A binder to this site faced a mixed chemical problem: exposed aromatic and aliphatic side chains lay alongside a cluster of basic residues and a loop rich in serine and threonine. Covering such a surface displaces water, and any polar group buried in the process needs a new partner. The target was a flavodoxin domain-containing protein from Lacticaseibacillus, and the binder was a nanobody. All structures and outcomes here were computed predictions, and none was measured experimentally.

Target sequence: MAKCLIVYTSQTGFTQQYALWIARQLHCEVVDSKFITRTELQNARLVVYGGHLLWGRKVSGFSRFYRRYAEVLPEHLLVFGTGMLAQSELDLDRVWAHSFAGCTVAPQFFYFRGQVDPKALPVRLRLVFHWTQYFASATAPQPPNAASITPLLVAATQLDDLGLLEGD

Starting nanobody: EVQLVESGGGLVQPGGSLRLSCAASGFDFSVSDMSWVRQAPGKGLEWVATIEIDERDIDYVDSVKGRFTISRDNAKKSLYLQMNSLRAEDTAVYYCAKDVYDGFVPFYRGQGTLVTVSS

The predicted pose of the binder on its target:
Amino acid sequence: MAKCLIVYTSQTGFTQQYALWIARQLHCEVVDSKFITRTELQNARLVVYGGHLLWGRKVSGFSRFYRRYAEVLPEHLLVFGTGMLAQSELDLDRVWAHSFAGCTVAPQFFYFRGQVDPKALPVRLRLVFHWTQYFASATAPQPPNAASITPLLVAATQLDDLGLLEGD
Amino acid sequence: EVQLVESGGGLVQPGGSLRLSCAASGFDFSVSDMSWVRQAPGKGLEWVATIEIDERDIDYVDSVKGRFTISRDNAKKSLYLQMNSLRAEDTAVYYCAKDVYDGFVPFYRGQGTLVTVSS
Repeated sequence: MAKCLIVYTSQTGFTQQYALWIARQLHCEVVDSKFITRTELQNARLVVYGGHLLWGRKVSGFSRFYRRYAEVLPEHLLVFGTGMLAQSELDLDRVWAHSFAGCTVAPQFFYFRGQVDPKALPVRLRLVFHWTQYFASATAPQPPNAASITPLLVAATQLDDLGLLEGD
Repeated sequence: EVQLVESGGGLVQPGGSLRLSCAASGFDFSVSDMSWVRQAPGKGLEWVATIEIDERDIDYVDSVKGRFTISRDNAKKSLYLQMNSLRAEDTAVYYCAKDVYDGFVPFYRGQGTLVTVSS
């Protein structure tokens, strides 16, 4: 596999979990977006960006990341968003419009579902979590699932197999 | 303990303006995406606006675009909502919110501040 770098922005940890699962399969380095450097990005042939979806509308941190590093990013970007909604409840056109309008080449976008661990919440907030999750969503809560990353792995492998990630 | 305290609500005539504030404590505000949500009488929660950590990446619900401005001051750990050209349908309790996912995720919020738009 050509040199691959995974950059993520995470508040709750399940975006990071998906980043780590992808990195294990693709043998990539993983970096939190607040610690990424231009040199690391310049040396990568494939960049994967991960962030949670803000109200189902925008990939957290991606616009800021792209604006700062556009000159050194490869043209082949893979982006994943995470969230608690079922994919059928997600407005993909809005995610695209709010996240990727400034990109010169459209990234490939993937959605991975997860759930905040209720045991990680203070007791007072667990009732709010239960209420929000069970009454606001049409589908049952689901934990992060490693199988969800397969479409992204396929996309990365196809780019490498076609010679589009030529390494030196 | 996470604490969010909203203020600045009140009674205002249609077309008027209000500025809401939210004082945050108990967490690292500078690395948290922040939102305003509202609840009109007898209605569910509605997302209003979100501002990301760099203060530039902002999004609004369509019904308030051009009238409301979200802002933040990371040094003062404060979130703001400037509301102009207020309409009767903006009447609601407004909440400051932290750690927001997809509109259906758990979040920390304050007790809210009531905005009433009435002639």

Residues were numbered sequentially along each chain, without an antibody numbering scheme. Each variant was made from and compared with the working design, meaning the best one so far.

Isoleucine in place of Asp102, in the binder's CDR3, was inferior by the score. The aspartate had only grazed target Leu53 and Thr82 through Leu85, whereas isoleucine lay against target Met84, Phe129 and Thr132. However, the binder shifted, and its Val31 lost a backbone hydrogen bond to target Gln11. The added nonpolar contact apparently did not compensate.

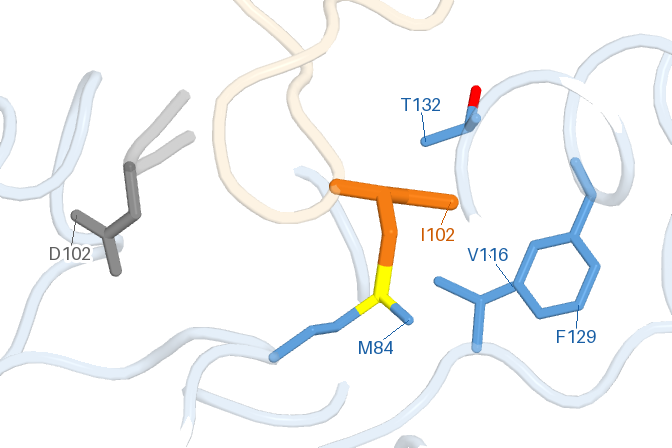
Isoleucine (orange) in place of Asp102 (gray), with target Met84, Phe129 and Thr132 (blue). Here and below, any dashes link polar atoms that lie close in one sampled model; the text goes by what most predictions agree on, which may be fewer bonds.

Glutamate in place of Val105, also in CDR3, left the score essentially level and was not kept. Like valine, it touched target Met84, and it added packing on target Trp55 and a hydrogen bond to the Gly56 backbone. The cost of desolvating a carboxylate may have cancelled these gains.

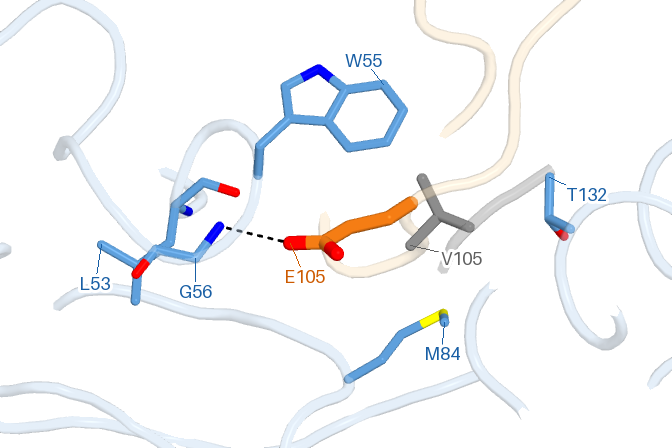
Glutamate in place of Val105, with target Trp55, Gly56 and Met84.

One variant combined leucine in place of Asp33 (CDR1), arginine in place of Asp54 and lysine in place of Asp59 (both CDR2), and alanine in place of Tyr101 (CDR3). It underperformed severely in silico and could not be placed reliably. The three aspartates had made, respectively, a hydrogen bond to target Ser60 and salt bridges to target Arg67 and Arg57, while the tyrosine had covered target Thr12 and Val116. Charge reversal opposite arginines was a plausible cause, but no substitution was isolated.

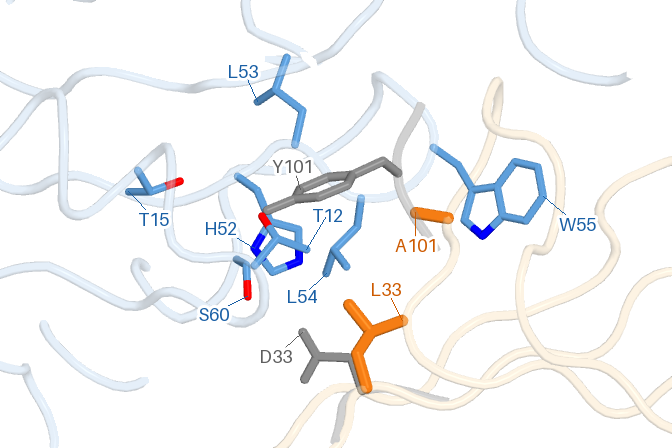
Alanine in place of Tyr101 and leucine in place of Asp33, with target Thr12, Leu54 and Ser60.

With aspartate in place of Ser35, in CDR1, the modelled interface deteriorated. Both residues hydrogen-bonded to target Trp55, and aspartate also pressed against it, while binder Tyr60 lost its backbone hydrogen bond to target Arg57. The space beside the indole probably suited a small, neutral side chain better.

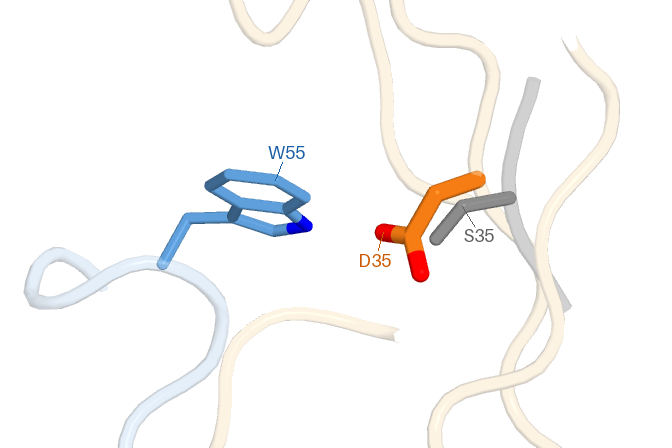
Aspartate in place of Ser35, with target Trp55.

Lysine in place of Asp102 was far inferior by the score. The aspartate's light contacts gave way to a complex with no dependable orientation. A positive charge may have been unwelcome here, although there were no reliable new contacts to show why.

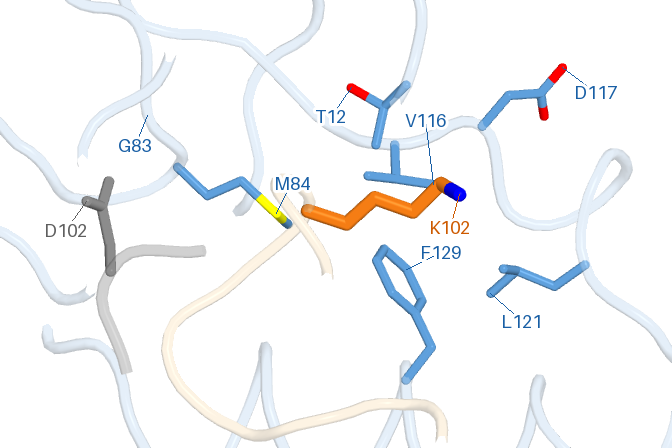
Lysine in place of Asp102, with target Thr12, Met84 and Val116.

Glutamate in place of Asp102 improved the modelled interface and entered the working design. Where aspartate had scarcely engaged, glutamate hydrogen-bonded to target Ser10 and Thr15 and to the backbone of Phe14 and Thr15, while resting against Thr12, Gly13 and His52. Nearby, binder Gly103 gained a backbone hydrogen bond to target His52, and binder Phe104 settled on target Leu54 and Trp55. One extra methylene apparently let the carboxylate reach a nest of hydroxyls and backbone amides, which can stabilize an anion without a positive partner.

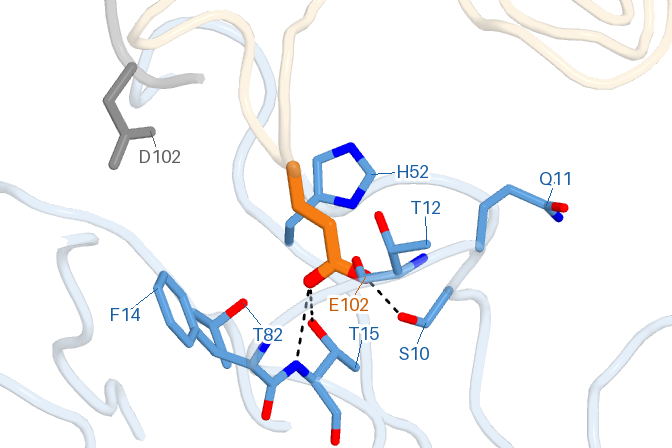
Glutamate in place of Asp102, with target Ser10, Thr12, Phe14 and Thr15.

Valine in place of Tyr108, in CDR3, underperformed in silico. Tyrosine had leaned on target Leu125, whereas valine met target Val128 in a shifted pose. Binder Thr50 lost its hydrogen bond to target Trp55, and binder Val100 and Tyr101 lost packing contacts. The larger ring may have helped to set the binder's orientation.

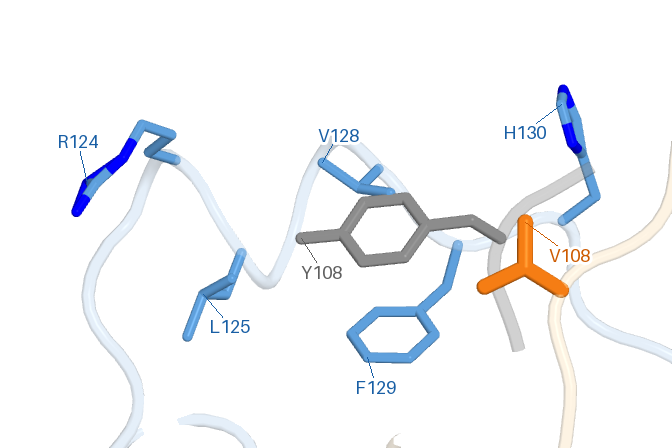
Valine in place of Tyr108, with target Leu125 and Val128.

Tyrosine in place of Val31 (CDR1) came with three CDR2 substitutions: threonine in place of Arg56, asparagine in place of Asp57 and glutamate in place of Asp59. The modelled interface deteriorated sharply, leaving no trustworthy pose. The valine had only brushed target Gln11, and the arginine had sat near the like charge of target Arg67, but the aspartates had formed salt bridges to target Arg67 and Arg57. Disturbing those pairs may have outweighed any relief of repulsion, though the individual effects could not be separated.

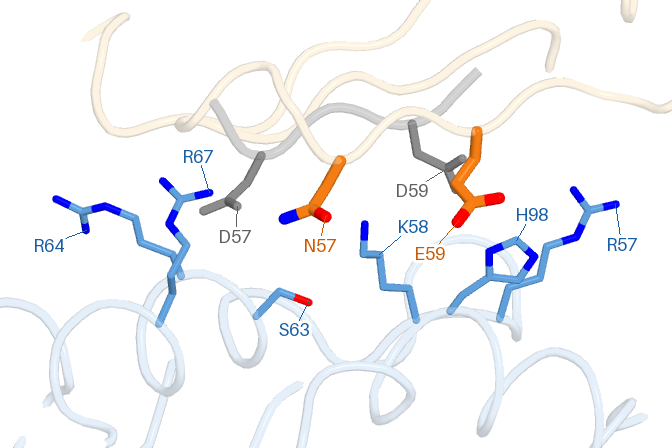
Glutamate in place of Asp59 and asparagine in place of Asp57, with target Arg57, Arg67 and His98.

Histidine in place of Glu102 proved greatly inferior by the score. The hydrogen bonds to target Ser10, Phe14 and Thr15 vanished, and the imidazole lay on target Met84 instead. The pose moved, and neighboring CDR3 residues lost contacts too. Taken together, the variants at this position suggested a need for both negative charge and sufficient reach.

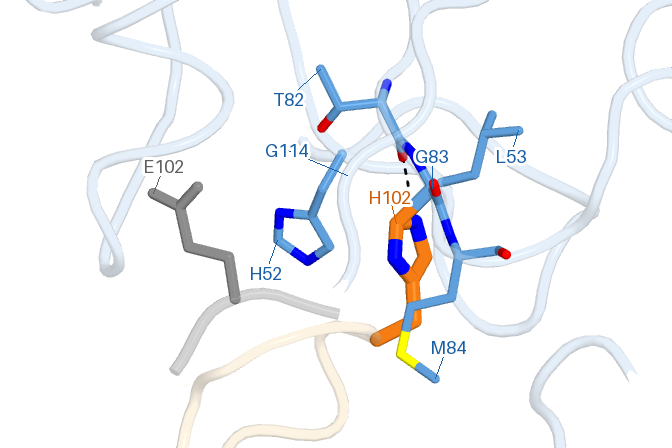
Histidine in place of Glu102, with target His52 and Met84.

Tryptophan in place of Ser35 underperformed by a wide margin in silico. Serine had fitted against target Trp55 and hydrogen-bonded to it, whereas this variant had no well-defined placement. Crowding was a likely explanation, consistent with the milder penalty for aspartate.

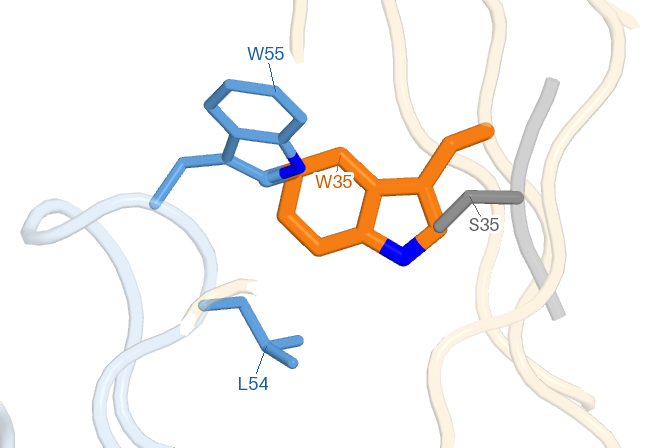
Tryptophan in place of Ser35, with target Leu54 and Trp55.

Leucine in place of Pro106, in CDR3, was superior by the score and was carried forward alongside Glu102. Proline had touched target Phe129, while leucine also reached target Leu121 and Trp131. Binder Tyr60 regained a backbone hydrogen bond to target Arg57 as well. The projecting, branched side chain probably filled this hydrophobic patch more fully, and release from proline's backbone constraint may have helped.

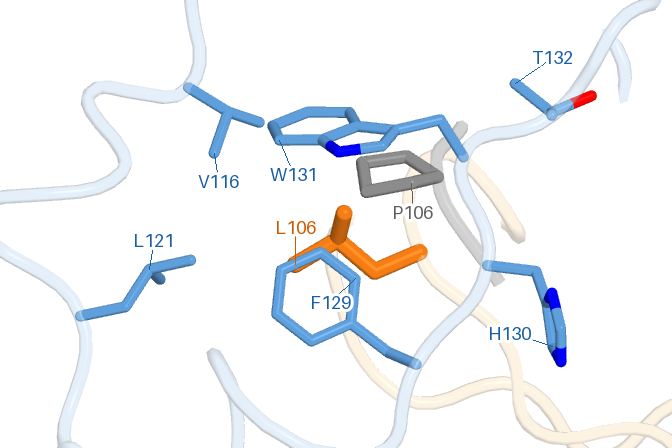
Leucine in place of Pro106, with target Leu121, Phe129 and Trp131.

With leucine in place of Phe104, in CDR3, the modelled interface deteriorated greatly. The phenyl ring had rested on target Leu54 and Trp55, but leucine found no consistent contact, and the backbone hydrogen bond between binder Gly103 and target Trp55 disappeared. Hydrophobicity alone seemed insufficient without the ring's size and shape.

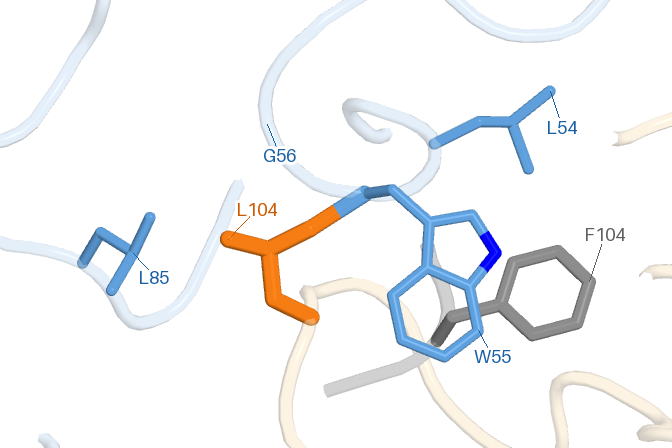
Leucine in place of Phe104, with target Leu54 and Trp55.

Arginine in place of Asp59 was far inferior by the score, and the binder's position became uncertain. Aspartate had paired with target Arg57 and hydrogen-bonded to target His98. A bulky cation there presumably turned attraction into repulsion.

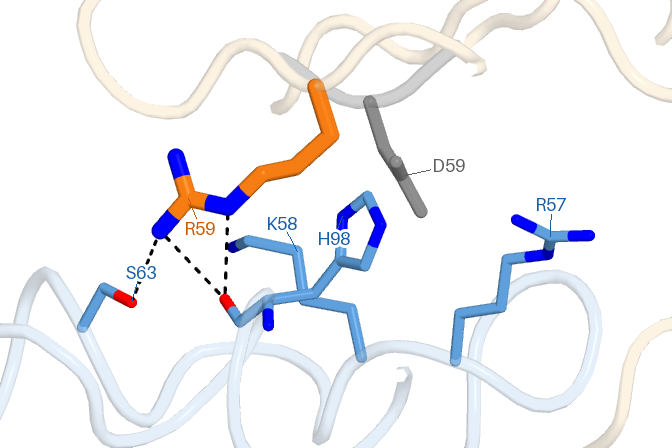
Arginine in place of Asp59, with target Arg57, Lys58 and His98.

Another variant carried tyrosine in place of Asp33 (CDR1), threonine in place of Ile58 (CDR2), and glutamate in place of Asp99 and methionine in place of Val105 (both CDR3). It outperformed the working design in silico, and all four substitutions were kept. The two aspartates had made only glancing contact, but now tyrosine covered target His52, Leu54 and Ser60, and glutamate hydrogen-bonded to target His52. Methionine retained valine's contacts with target Met84 and Phe135 and added Leu85, while its backbone partner changed from target Thr132 to Tyr134. Threonine, like isoleucine, only skimmed target Lys58. As the pose shifted, binder Asp54 gained a salt bridge to target Arg64, while binder Asp59 and Asp62 lost theirs to target Arg57 and Arg94. Longer side chains plausibly closed gaps, but none could be credited alone.

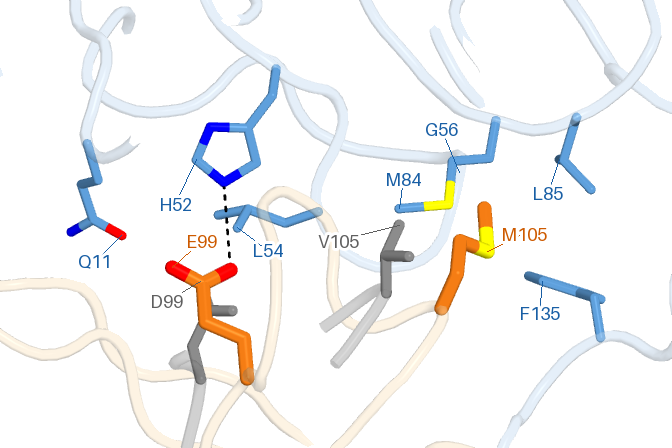
Methionine in place of Val105 and glutamate in place of Asp99, with target His52, Met84, Leu85 and Phe135.

Arginine in place of Tyr33 was combined, in CDR2, with lysine in place of Glu52, isoleucine in place of Arg56 and glycine in place of Asp57. This variant underperformed heavily in silico, with no credible binding geometry. It removed the tyrosine's packing, the glutamate's salt bridge to target Lys58 and the aspartate's to target Arg67, along with the like-charge contact of binder Arg56. New cations facing a basic surface probably contributed, though the blame could not be apportioned.

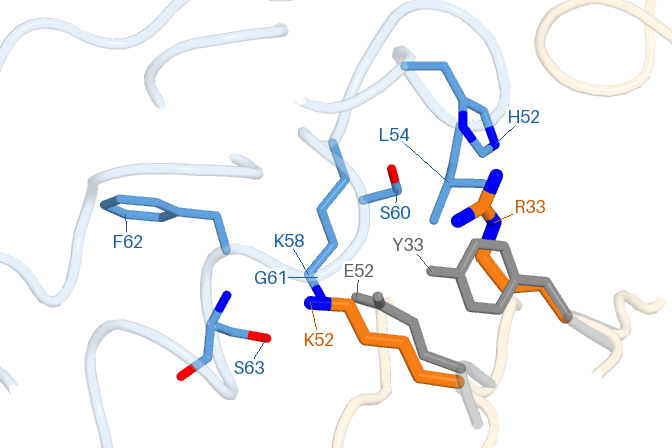
Arginine in place of Tyr33 and lysine in place of Glu52, with target His52, Leu54 and Lys58.

The best design overall thus carried the new residues Tyr33, Thr58, Glu99, Glu102, Met105 and Leu106. It was far superior to the start by the score, and its interface was predicted with confidence.

Final nanobody: EVQLVESGGGLVQPGGSLRLSCAASGFDFSVSYMSWVRQAPGKGLEWVATIEIDERDTDYVDSVKGRFTISRDNAKKSLYLQMNSLRAEDTAVYYCAKEVYEGFMLFYRGQGTLVTVSS

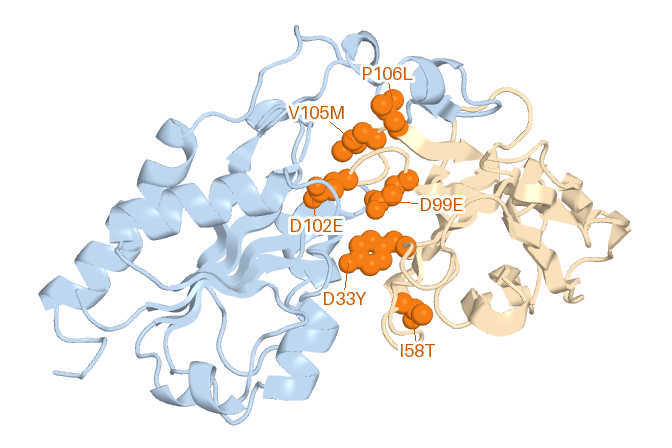
The final complex, with the target pale blue, the binder pale orange and the substituted side chains as orange spheres.

The predictions favored a binder whose CDR3 placed glutamate at position 102, among the hydrogen-bond donors around target Thr12, Phe14 and Thr15. Around it they favored an aromatic ring at 104 against target Leu54 and Trp55, and leucine at 106 and tyrosine at 108 on the hydrophobic stretch around target Trp131. Binder Tyr33, Glu99 and Met105 were supported only as part of a group. Beside target Trp55, where binder framework residues Val37 and Trp47 also packed, position 35 did best as a small, neutral serine. In CDR2, the favored designs kept acids at 52, 54, 57 and 59, facing target Lys58, Arg64, Arg67 and His98. The changes to avoid, by these predictions, were cations in place of those acids (tested alone only at 59), bulk or charge at 35, loss of the carboxylate at 102, and smaller aliphatic side chains in place of the rings at 104 and 108.